Engineer: The target is an IPExxxVDY family protein from a Bacteroidota bacterium, possibly just one domain of it.

Target sequence: MAKFTLDIEYDYDFNLIGLCCHARDYKICWSINNYLGFDFTRQDNLKLITKVSTSEFSFFYYEDEDAQQEYSLISNRGTGGLLLPEQKQADYFLKLSGPVSNKQMERLIGKLKELDIIITAFPIEVEHLKSKQNLLLE

Starting binder sequence: SLTEEEKRRMRELMIELIRMLYEGEFDAEFERKYEELKRLYHKGGANEELERLFEEFLEAYYEVYR

Folding the sequences together gives this model.
Amino acid sequence: MAKFTLDIEYDYDFNLIGLCCHARDYKICWSINNYLGFDFTRQDNLKLITKVSTSEFSFFYYEDEDAQQEYSLISNRGTGGLLLPEQKQADYFLKLSGPVSNKQMERLIGKLKELDIIITAFPIEVEHLKSKQNLLLE
Amino acid sequence: SLTEEEKRRMRELMIELIRMLYEGEFDAEFERKYEELKRLYHKGGANEELERLFEEFLEAYYEVYR
């Protein structure tokens, strides 16, 4: 007997940028907003729940409705560890969902590197991350 | 780069903006002061005291208002 189930396929079709930055979350948020013209606002912390603990990570969100793009700025360092342990060199992630070209991504990374508080910024291949389910924010 | 008078103005703005945040004064005066603070900060040359105050302001700003 065939069983029909609703398959919820997790969507990993987004771009991810790692940020190396010693500044606190509200400073990097402000700097990005003012330099790139974004409007990130603080959200409730992202919670990663395990059997032994809850880890909380700073979370800011911005939607560009005209471009059909959604941005999330997320701390890699939480109260109980790293959001993505395989990317321990990153202090923050910038997640971008929606239509964006490779050239637009290169330009975004270049602009992020121009901020004096950002040590470096680099693209991350989401497909190869073992912890990528932690980036599913809804 | 910031002059000494502009540094004093920036300090005064941040003190007042922090007060306004915690007293819930989110009116046109808040926005004018915030825009002035942004202009001054972008000139560069803030000293350690001003950077520390700016971080205090930003923490309050995102905790209370945004």
């Amino acid at each position: 007997m065939a069983k029909f189930t609703l398959d919820i396929e997790y969507d990993y079709d987004f771009n991810l940028i790692g940020l190396c930055c010693h500044a606190r979350d509200y400073k990097i948020c402000w700097s990005i907003n003012n330099y790139l013209g974004f409007d990130f606002t603080r959200q409730d912390n992202l919670k990663l729940i395990t059997k032994v603990s809850t880890s909380e990570f700073s979370f800011f969100y911005y939607e560009d409705e005209d471009a059909q793009q959604e941005y999330s700025l997320i701390s890699n360092r939480g109260t109980g560890g790293l959001l993505l342990p395989e990317q321990k060199q990153a202090d923050y992630f910038l997640k971008l969902s929606g239509p964006v070209s490779n050239k637009q991504m290169e330009r975004l990374i270049g602009k992020l590197k121009e901020l004096d508080i950002i040590i470096t910024a680099f693209p991350i291949e989401v497909e190869h991350l073992k912890s990528k389910q932690n980036l599913l924010l809804e | 780069s910031l002059t000494e008078e502009e540094k004093r103005r920036m300090r005064e703005l941040m003190i007042e903006l922090i007060r306004m945040l915690y007293e819930g004064e989110f009116d046109a005066e808040f926005e004018r002061k915030y825009e002035e603070l942004k202009r001054l900060y972008h000139k560069g040359g803030a000293n350690e005291e001003l950077e520390r105050l700016f971080e205090e302001f930003l923490e309050a700003y995102y905790e209370v208002y945004r």

Analyst: Every structure and binding outcome here is computed, not measured.

Engineer: Does the Y41N, F54L and L58N variant bind more tightly than the starting design?

Analyst: No, far less tightly, by prediction. The binder's Tyr41, Phe54 and Leu58 all rest against target Trp30, with Phe54 also reaching target Lys27, and Leu58 both Lys27 and Tyr26. The variant has no reliable placement on the target. Smaller or more polar side chains plausibly leave the tryptophan poorly covered, though no one substitution can be blamed.

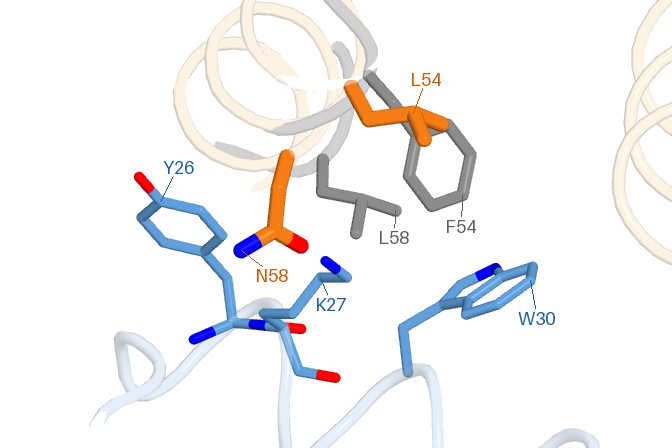
L58N and F54L are overlaid on the earlier pose by target Tyr26, Lys27 and Trp30, with old side chains gray, new ones orange and target residues blue. Each close-up shows one of several predicted models, with close polar atoms joined by dashes; the text follows the consensus of the predictions, so the two can differ.

Engineer: What happens to binding when the binder carries K38F, Y41H and Y62F?

Analyst: It is predicted to deteriorate sharply, and the pose becomes uncertain. Binder Lys38 and Tyr41 originally touch target Trp30, while binder Tyr62 lies against target Tyr26, Cys29 and Trp30 and hydrogen-bonds to Asn33. Phenylalanine cannot make that bond, but the other substitutions could equally be responsible.

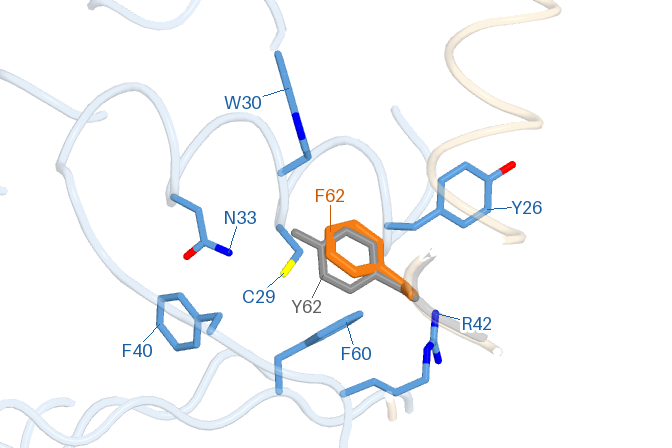
Y62F is overlaid on the earlier pose near target Tyr26, Cys29, Trp30 and Asn33.

Engineer: Any binding benefit from L58M?

Analyst: None, it's a large predicted liability. Binder Leu58 fits against target Tyr26, Lys27 and Trp30, whereas methionine yields no dependable complex. Both are hydrophobic, so I infer that leucine's shape matters.

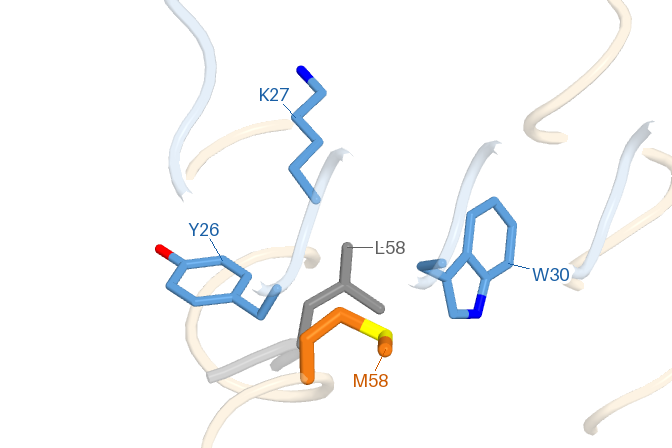
L58M is shown with target Tyr26, Lys27 and Trp30.

Engineer: Does the L58I and R66E variant bind more tightly than the running best?

Analyst: No, much less tightly in the prediction, with no settled pose. Isoleucine branches closer to the backbone than the leucine it replaces. Binder Arg66 forms a salt bridge with target Asp39 and a backbone hydrogen bond with target Arg42, and glutamate would put like charges together at Asp39. Either change could hurt.

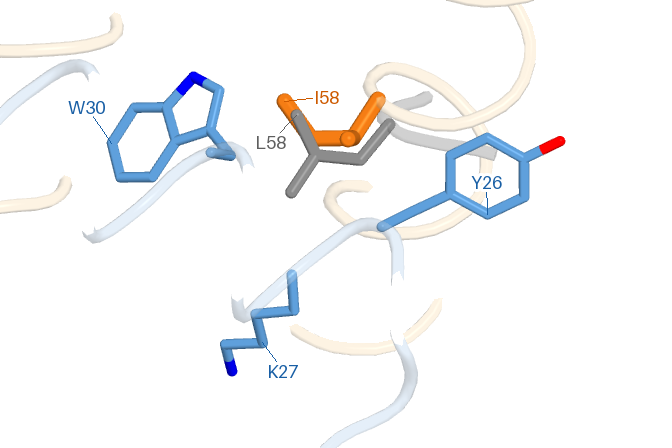
L58I is shown with target Tyr26, Lys27 and Trp30.

Engineer: What happens with E51Y and Y62F together?

Analyst: Binding probably deteriorates a great deal, and the binder can't be placed with confidence. The new side chains can make neither binder Glu51's salt bridge to target Lys27 nor binder Tyr62's hydrogen bond to target Asn33. This design doesn't separate their effects.

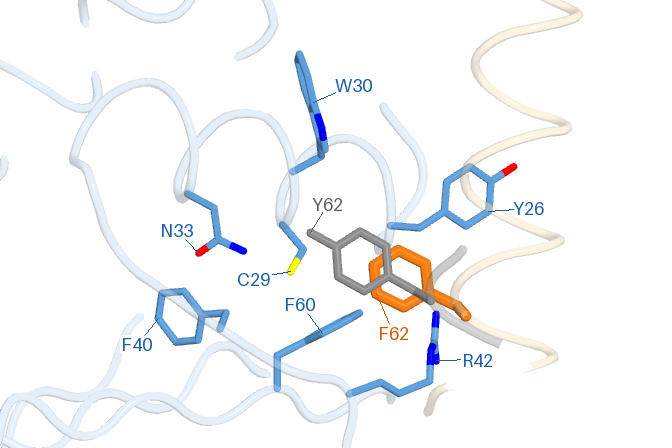
Y62F is laid onto the earlier pose beside target Tyr26, Cys29, Trp30 and Asn33.

Engineer: Any benefit from E51D, F54Y and L58V?

Analyst: None, the set is a severe predicted liability and leaves the pose unresolved. Aspartate shortens the acid that pairs with target Lys27, tyrosine adds a hydroxyl to the ring against target Lys27 and Trp30, and valine shrinks the contact at binder position 58. Together they may spoil a close fit.

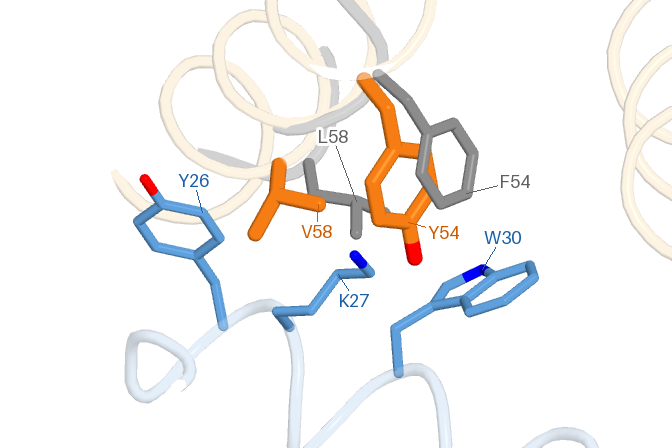
F54Y and L58V are overlaid on the earlier pose by target Tyr26, Lys27 and Trp30.

Engineer: Does the F54I variant bind more tightly than the running best?

Analyst: No, predicted binding is far weaker, with no trustworthy pose, so the starting design remains the running best. Binder Phe54 lies against target Lys27 and Trp30. Its broad, flat ring probably covers them in a way that a smaller, branched side chain cannot.

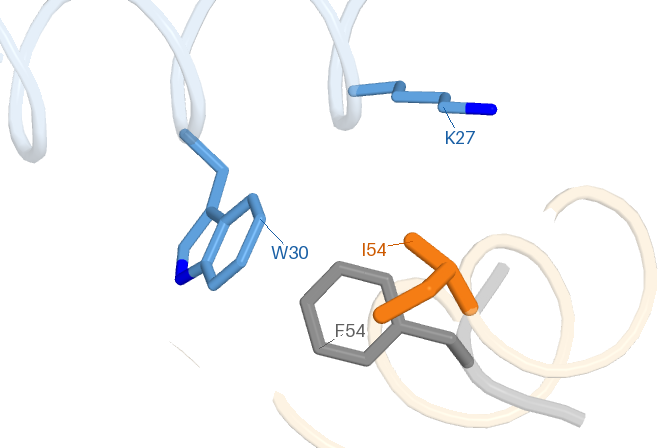
F54I is shown with target Lys27 and Trp30.

Engineer: What happens when the binder carries E59Q?

Analyst: Binding probably improves, and this becomes the running best. Binder Glu59 has a salt bridge to target Arg24 and leans on target Tyr26. Glutamine keeps only the tyrosine contact, so the contacts don't explain the gain. Perhaps a neutral side chain is easier to bury against that ring.

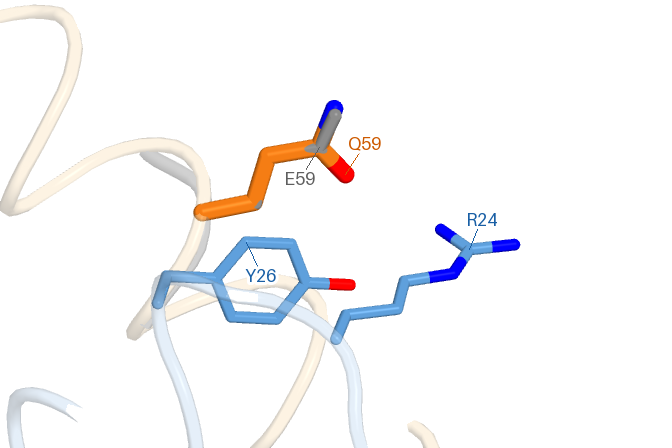
E59Q is shown with target Arg24 and Tyr26.

Engineer: Any benefit from adding Q59F and Y62F?

Analyst: Yes, a predicted benefit, and both carry forward. Binder Phe59 keeps the contact with target Tyr26, now ring against ring. Binder Phe62 gives up the hydrogen bond to target Asn33 but still nestles against target Tyr26, Cys29, Trp30 and Phe60. This aromatic patch may suit nonpolar rings, though neither substitution can take sole credit. The earlier losses involving Y62F may reflect its companions or the different background.

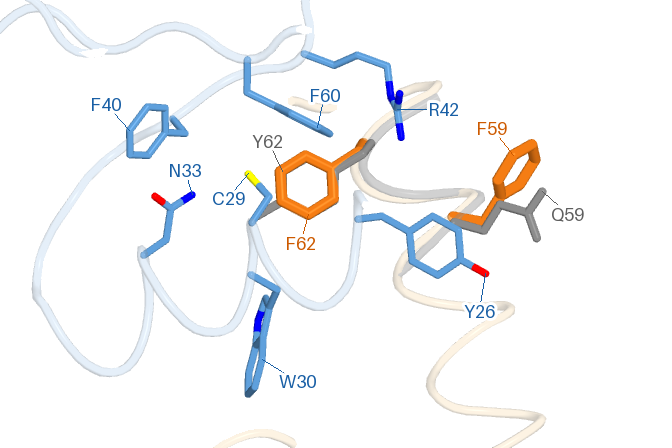
Q59F and Y62F are shown with target Tyr26, Cys29, Trp30, Asn33 and Phe60.

Engineer: Does the F62W variant bind more tightly than the running best?

Analyst: No, it is expected to bind far less tightly, and no clear pose emerges. Binder Phe62 sits among target Tyr26, Cys29, Trp30 and Phe60. That space accepts phenylalanine or tyrosine, so tryptophan's double ring is probably too bulky.

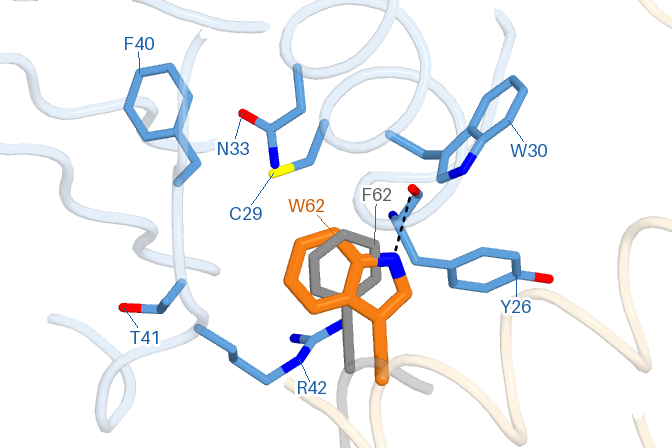
F62W is shown with target Tyr26, Cys29, Trp30 and Asn33.

Engineer: What happens with K38Y, F62D and E63Y?

Analyst: Predicted binding falls steeply, and the placement becomes unreliable. In the running best, binder Lys38 touches target Trp30, binder Glu63 grazes target Arg42, and binder Phe62 fills the aromatic patch. A small, charged aspartate in that patch is my main suspect, but it isn't isolated here.

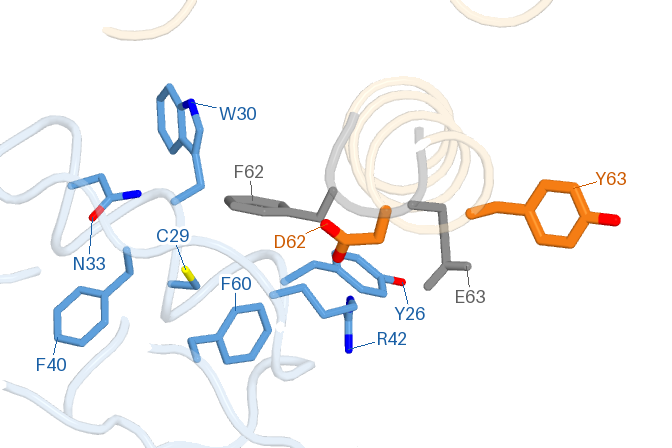
F62D and E63Y are overlaid on the earlier pose near target Tyr26, Trp30, Arg42 and Phe60.

Engineer: Any benefit from Y22R and H42R?

Analyst: None, they're a major predicted liability, with no convincing pose. Binder His42 now rests against target Tyr35, while binder Tyr22 has no consistent target contact. Arginine might fit poorly at 42 or unsettle the binder's own fold at 22, but the contacts can't decide that.

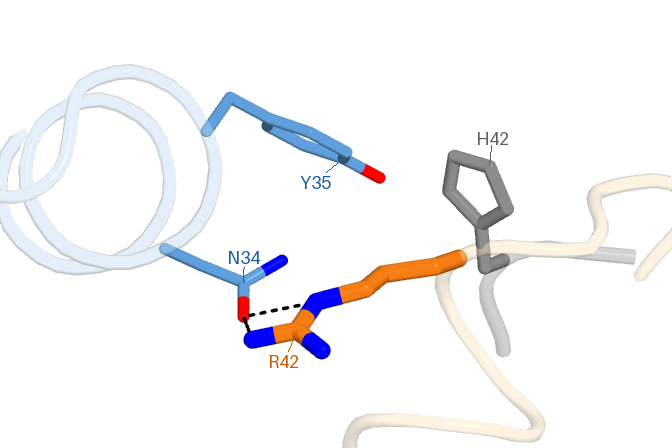
H42R is shown with target Asn34 and Tyr35.

Engineer: Does the F26Y, E55D and E63H variant bind more tightly than the running best?

Analyst: Yes, more tightly by prediction, and all three carry forward. Binder His63 lies against target Arg42 and hydrogen-bonds to it, where glutamate only brushed it. Binder Asp55 keeps glutamate's contact and hydrogen bond with target Tyr26 but loses the salt bridge to target Lys27. Binder position 26, in a loop, makes no lasting target contact before or after. The histidine is a plausible source of the gain, though it never appears alone.

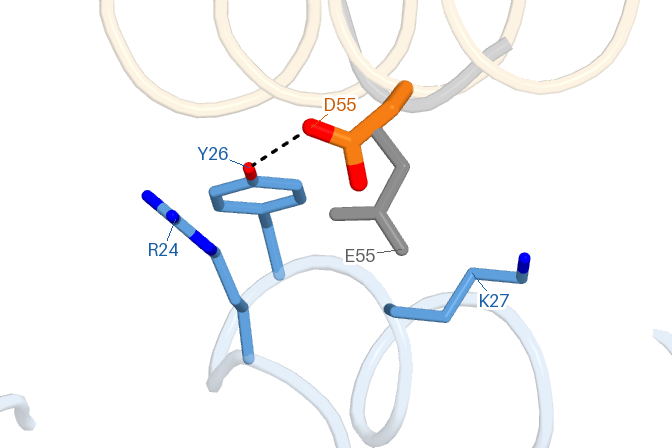
E55D is shown with target Arg24, Tyr26 and Lys27.

Engineer: What happens when the binder carries E51Y alone?

Analyst: Binding probably deteriorates, though less drastically than in the other losses. Binder Glu51 by now only skims target Lys27, and tyrosine makes no stable contact. The acid may still offer useful attraction to the lysine without a firm salt bridge.

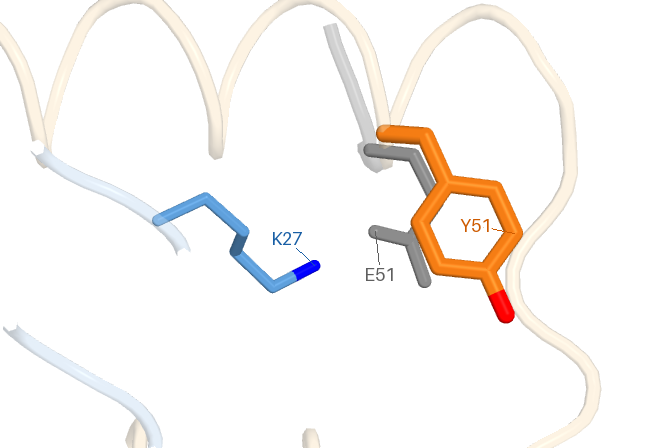
E51Y is shown with target Lys27.

Engineer: Any benefit from Y34M and K38Q?

Analyst: None, the predicted penalty is large. Binder Tyr34 hydrogen-bonds to target Trp30, whereas methionine merely touches it. Binder Gln38 keeps lysine's contact with Trp30 and also reaches target Asn34. The lost hydrogen bond may outweigh the added contact, but the glutamine could also be at fault.

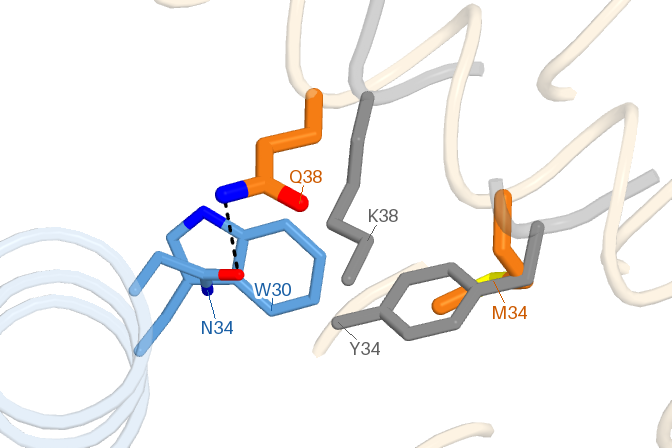
Y34M and K38Q are shown with target Trp30 and Asn34.

Engineer: Does the F59G variant bind more tightly than the running best?

Analyst: No, far less tightly as modelled. Binder Phe59 covers target Tyr26, which glycine hardly reaches. One helical turn away, binder His63 also loses its contact and hydrogen bond with target Arg42. Glycine probably both uncovers the tyrosine and loosens the helix.

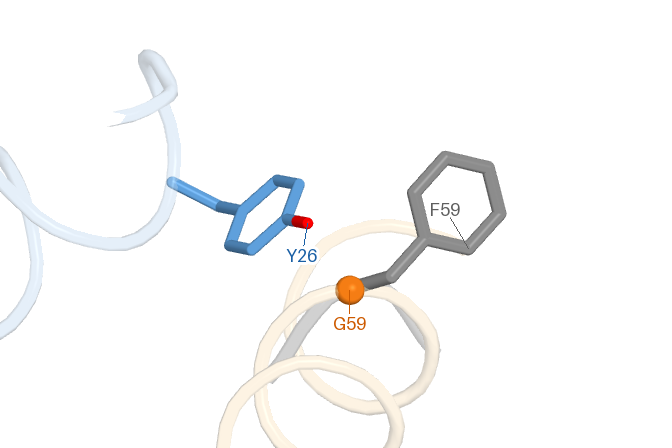
F59G is shown with target Tyr26.

Engineer: What happens if H42R accompanies F59G?

Analyst: Predicted binding again deteriorates greatly against the running best. At binder position 42, arginine keeps histidine's hydrogen bond to target Asn34 and its contact with target Tyr35. Binder Gly59 again scarcely meets target Tyr26, and binder His63 lets go of target Arg42. F59G alone is enough for a large loss, so this says little about the arginine beyond its failure to compensate.

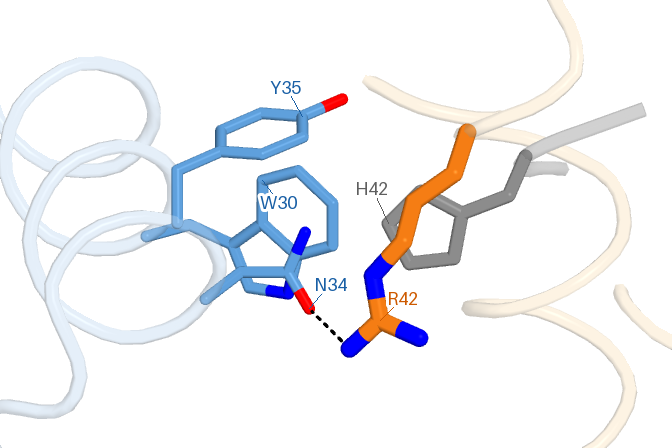
H42R is shown with target Trp30, Asn34 and Tyr35.

Engineer: Which design is best overall?

Analyst: The one carrying F26Y, E55D, E59F, Y62F and E63H relative to the start. It is predicted to bind far better than the starting design, with a confidently modelled interface.

Final binder sequence: SLTEEEKRRMRELMIELIRMLYEGEYDAEFERKYEELKRLYHKGGANEELERLFDEFLFAYFHVYR

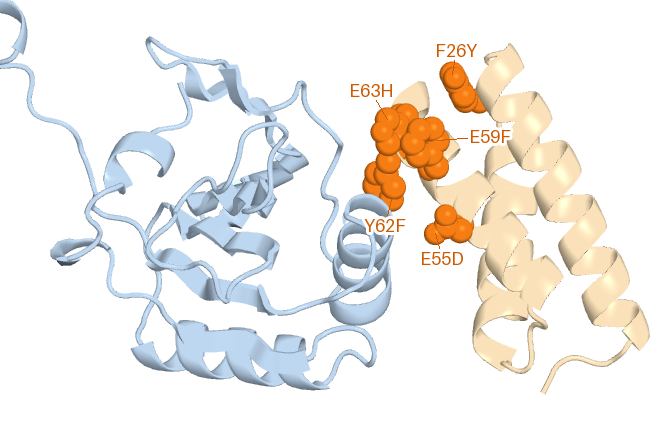
The whole final complex shows the target in pale blue, the binder in pale orange and the side chains that differ from the start as orange spheres.

Engineer: So what does this target want from a binder?

Analyst: The predictions favor a close, largely hydrophobic fit around the target helix bearing Tyr26, Lys27 and Trp30. On the binder's third helix, that means an aromatic ring at 54, leucine at 58 and a single ring at 62, where the best design has phenylalanine. Position 59 favors a neutral side chain large enough to cover target Tyr26. From the second helix, binder Tyr34 hydrogen-bonds to target Trp30 while Lys38 and Tyr41 flank it, although these were only changed in combinations.

Around that core, the predictions favor keeping binder Glu51 near target Lys27. The best design also pairs binder Asp55 with target Tyr26, binder His42 with target Asn34 and Tyr35, binder His63 with target Arg42, and binder Arg66 with target Asp39, but their separate contributions are unknown. Salt bridges aren't always worth preserving, since predicted binding improves in designs that give up those to target Arg24 and Lys27.

The clearest things to avoid are isoleucine at 54, methionine at 58, glycine at 59, tryptophan at 62 and, less severely, tyrosine at 51. Each lowers predicted binding on its own, and in the core even swapping one hydrophobic shape for another can be costly.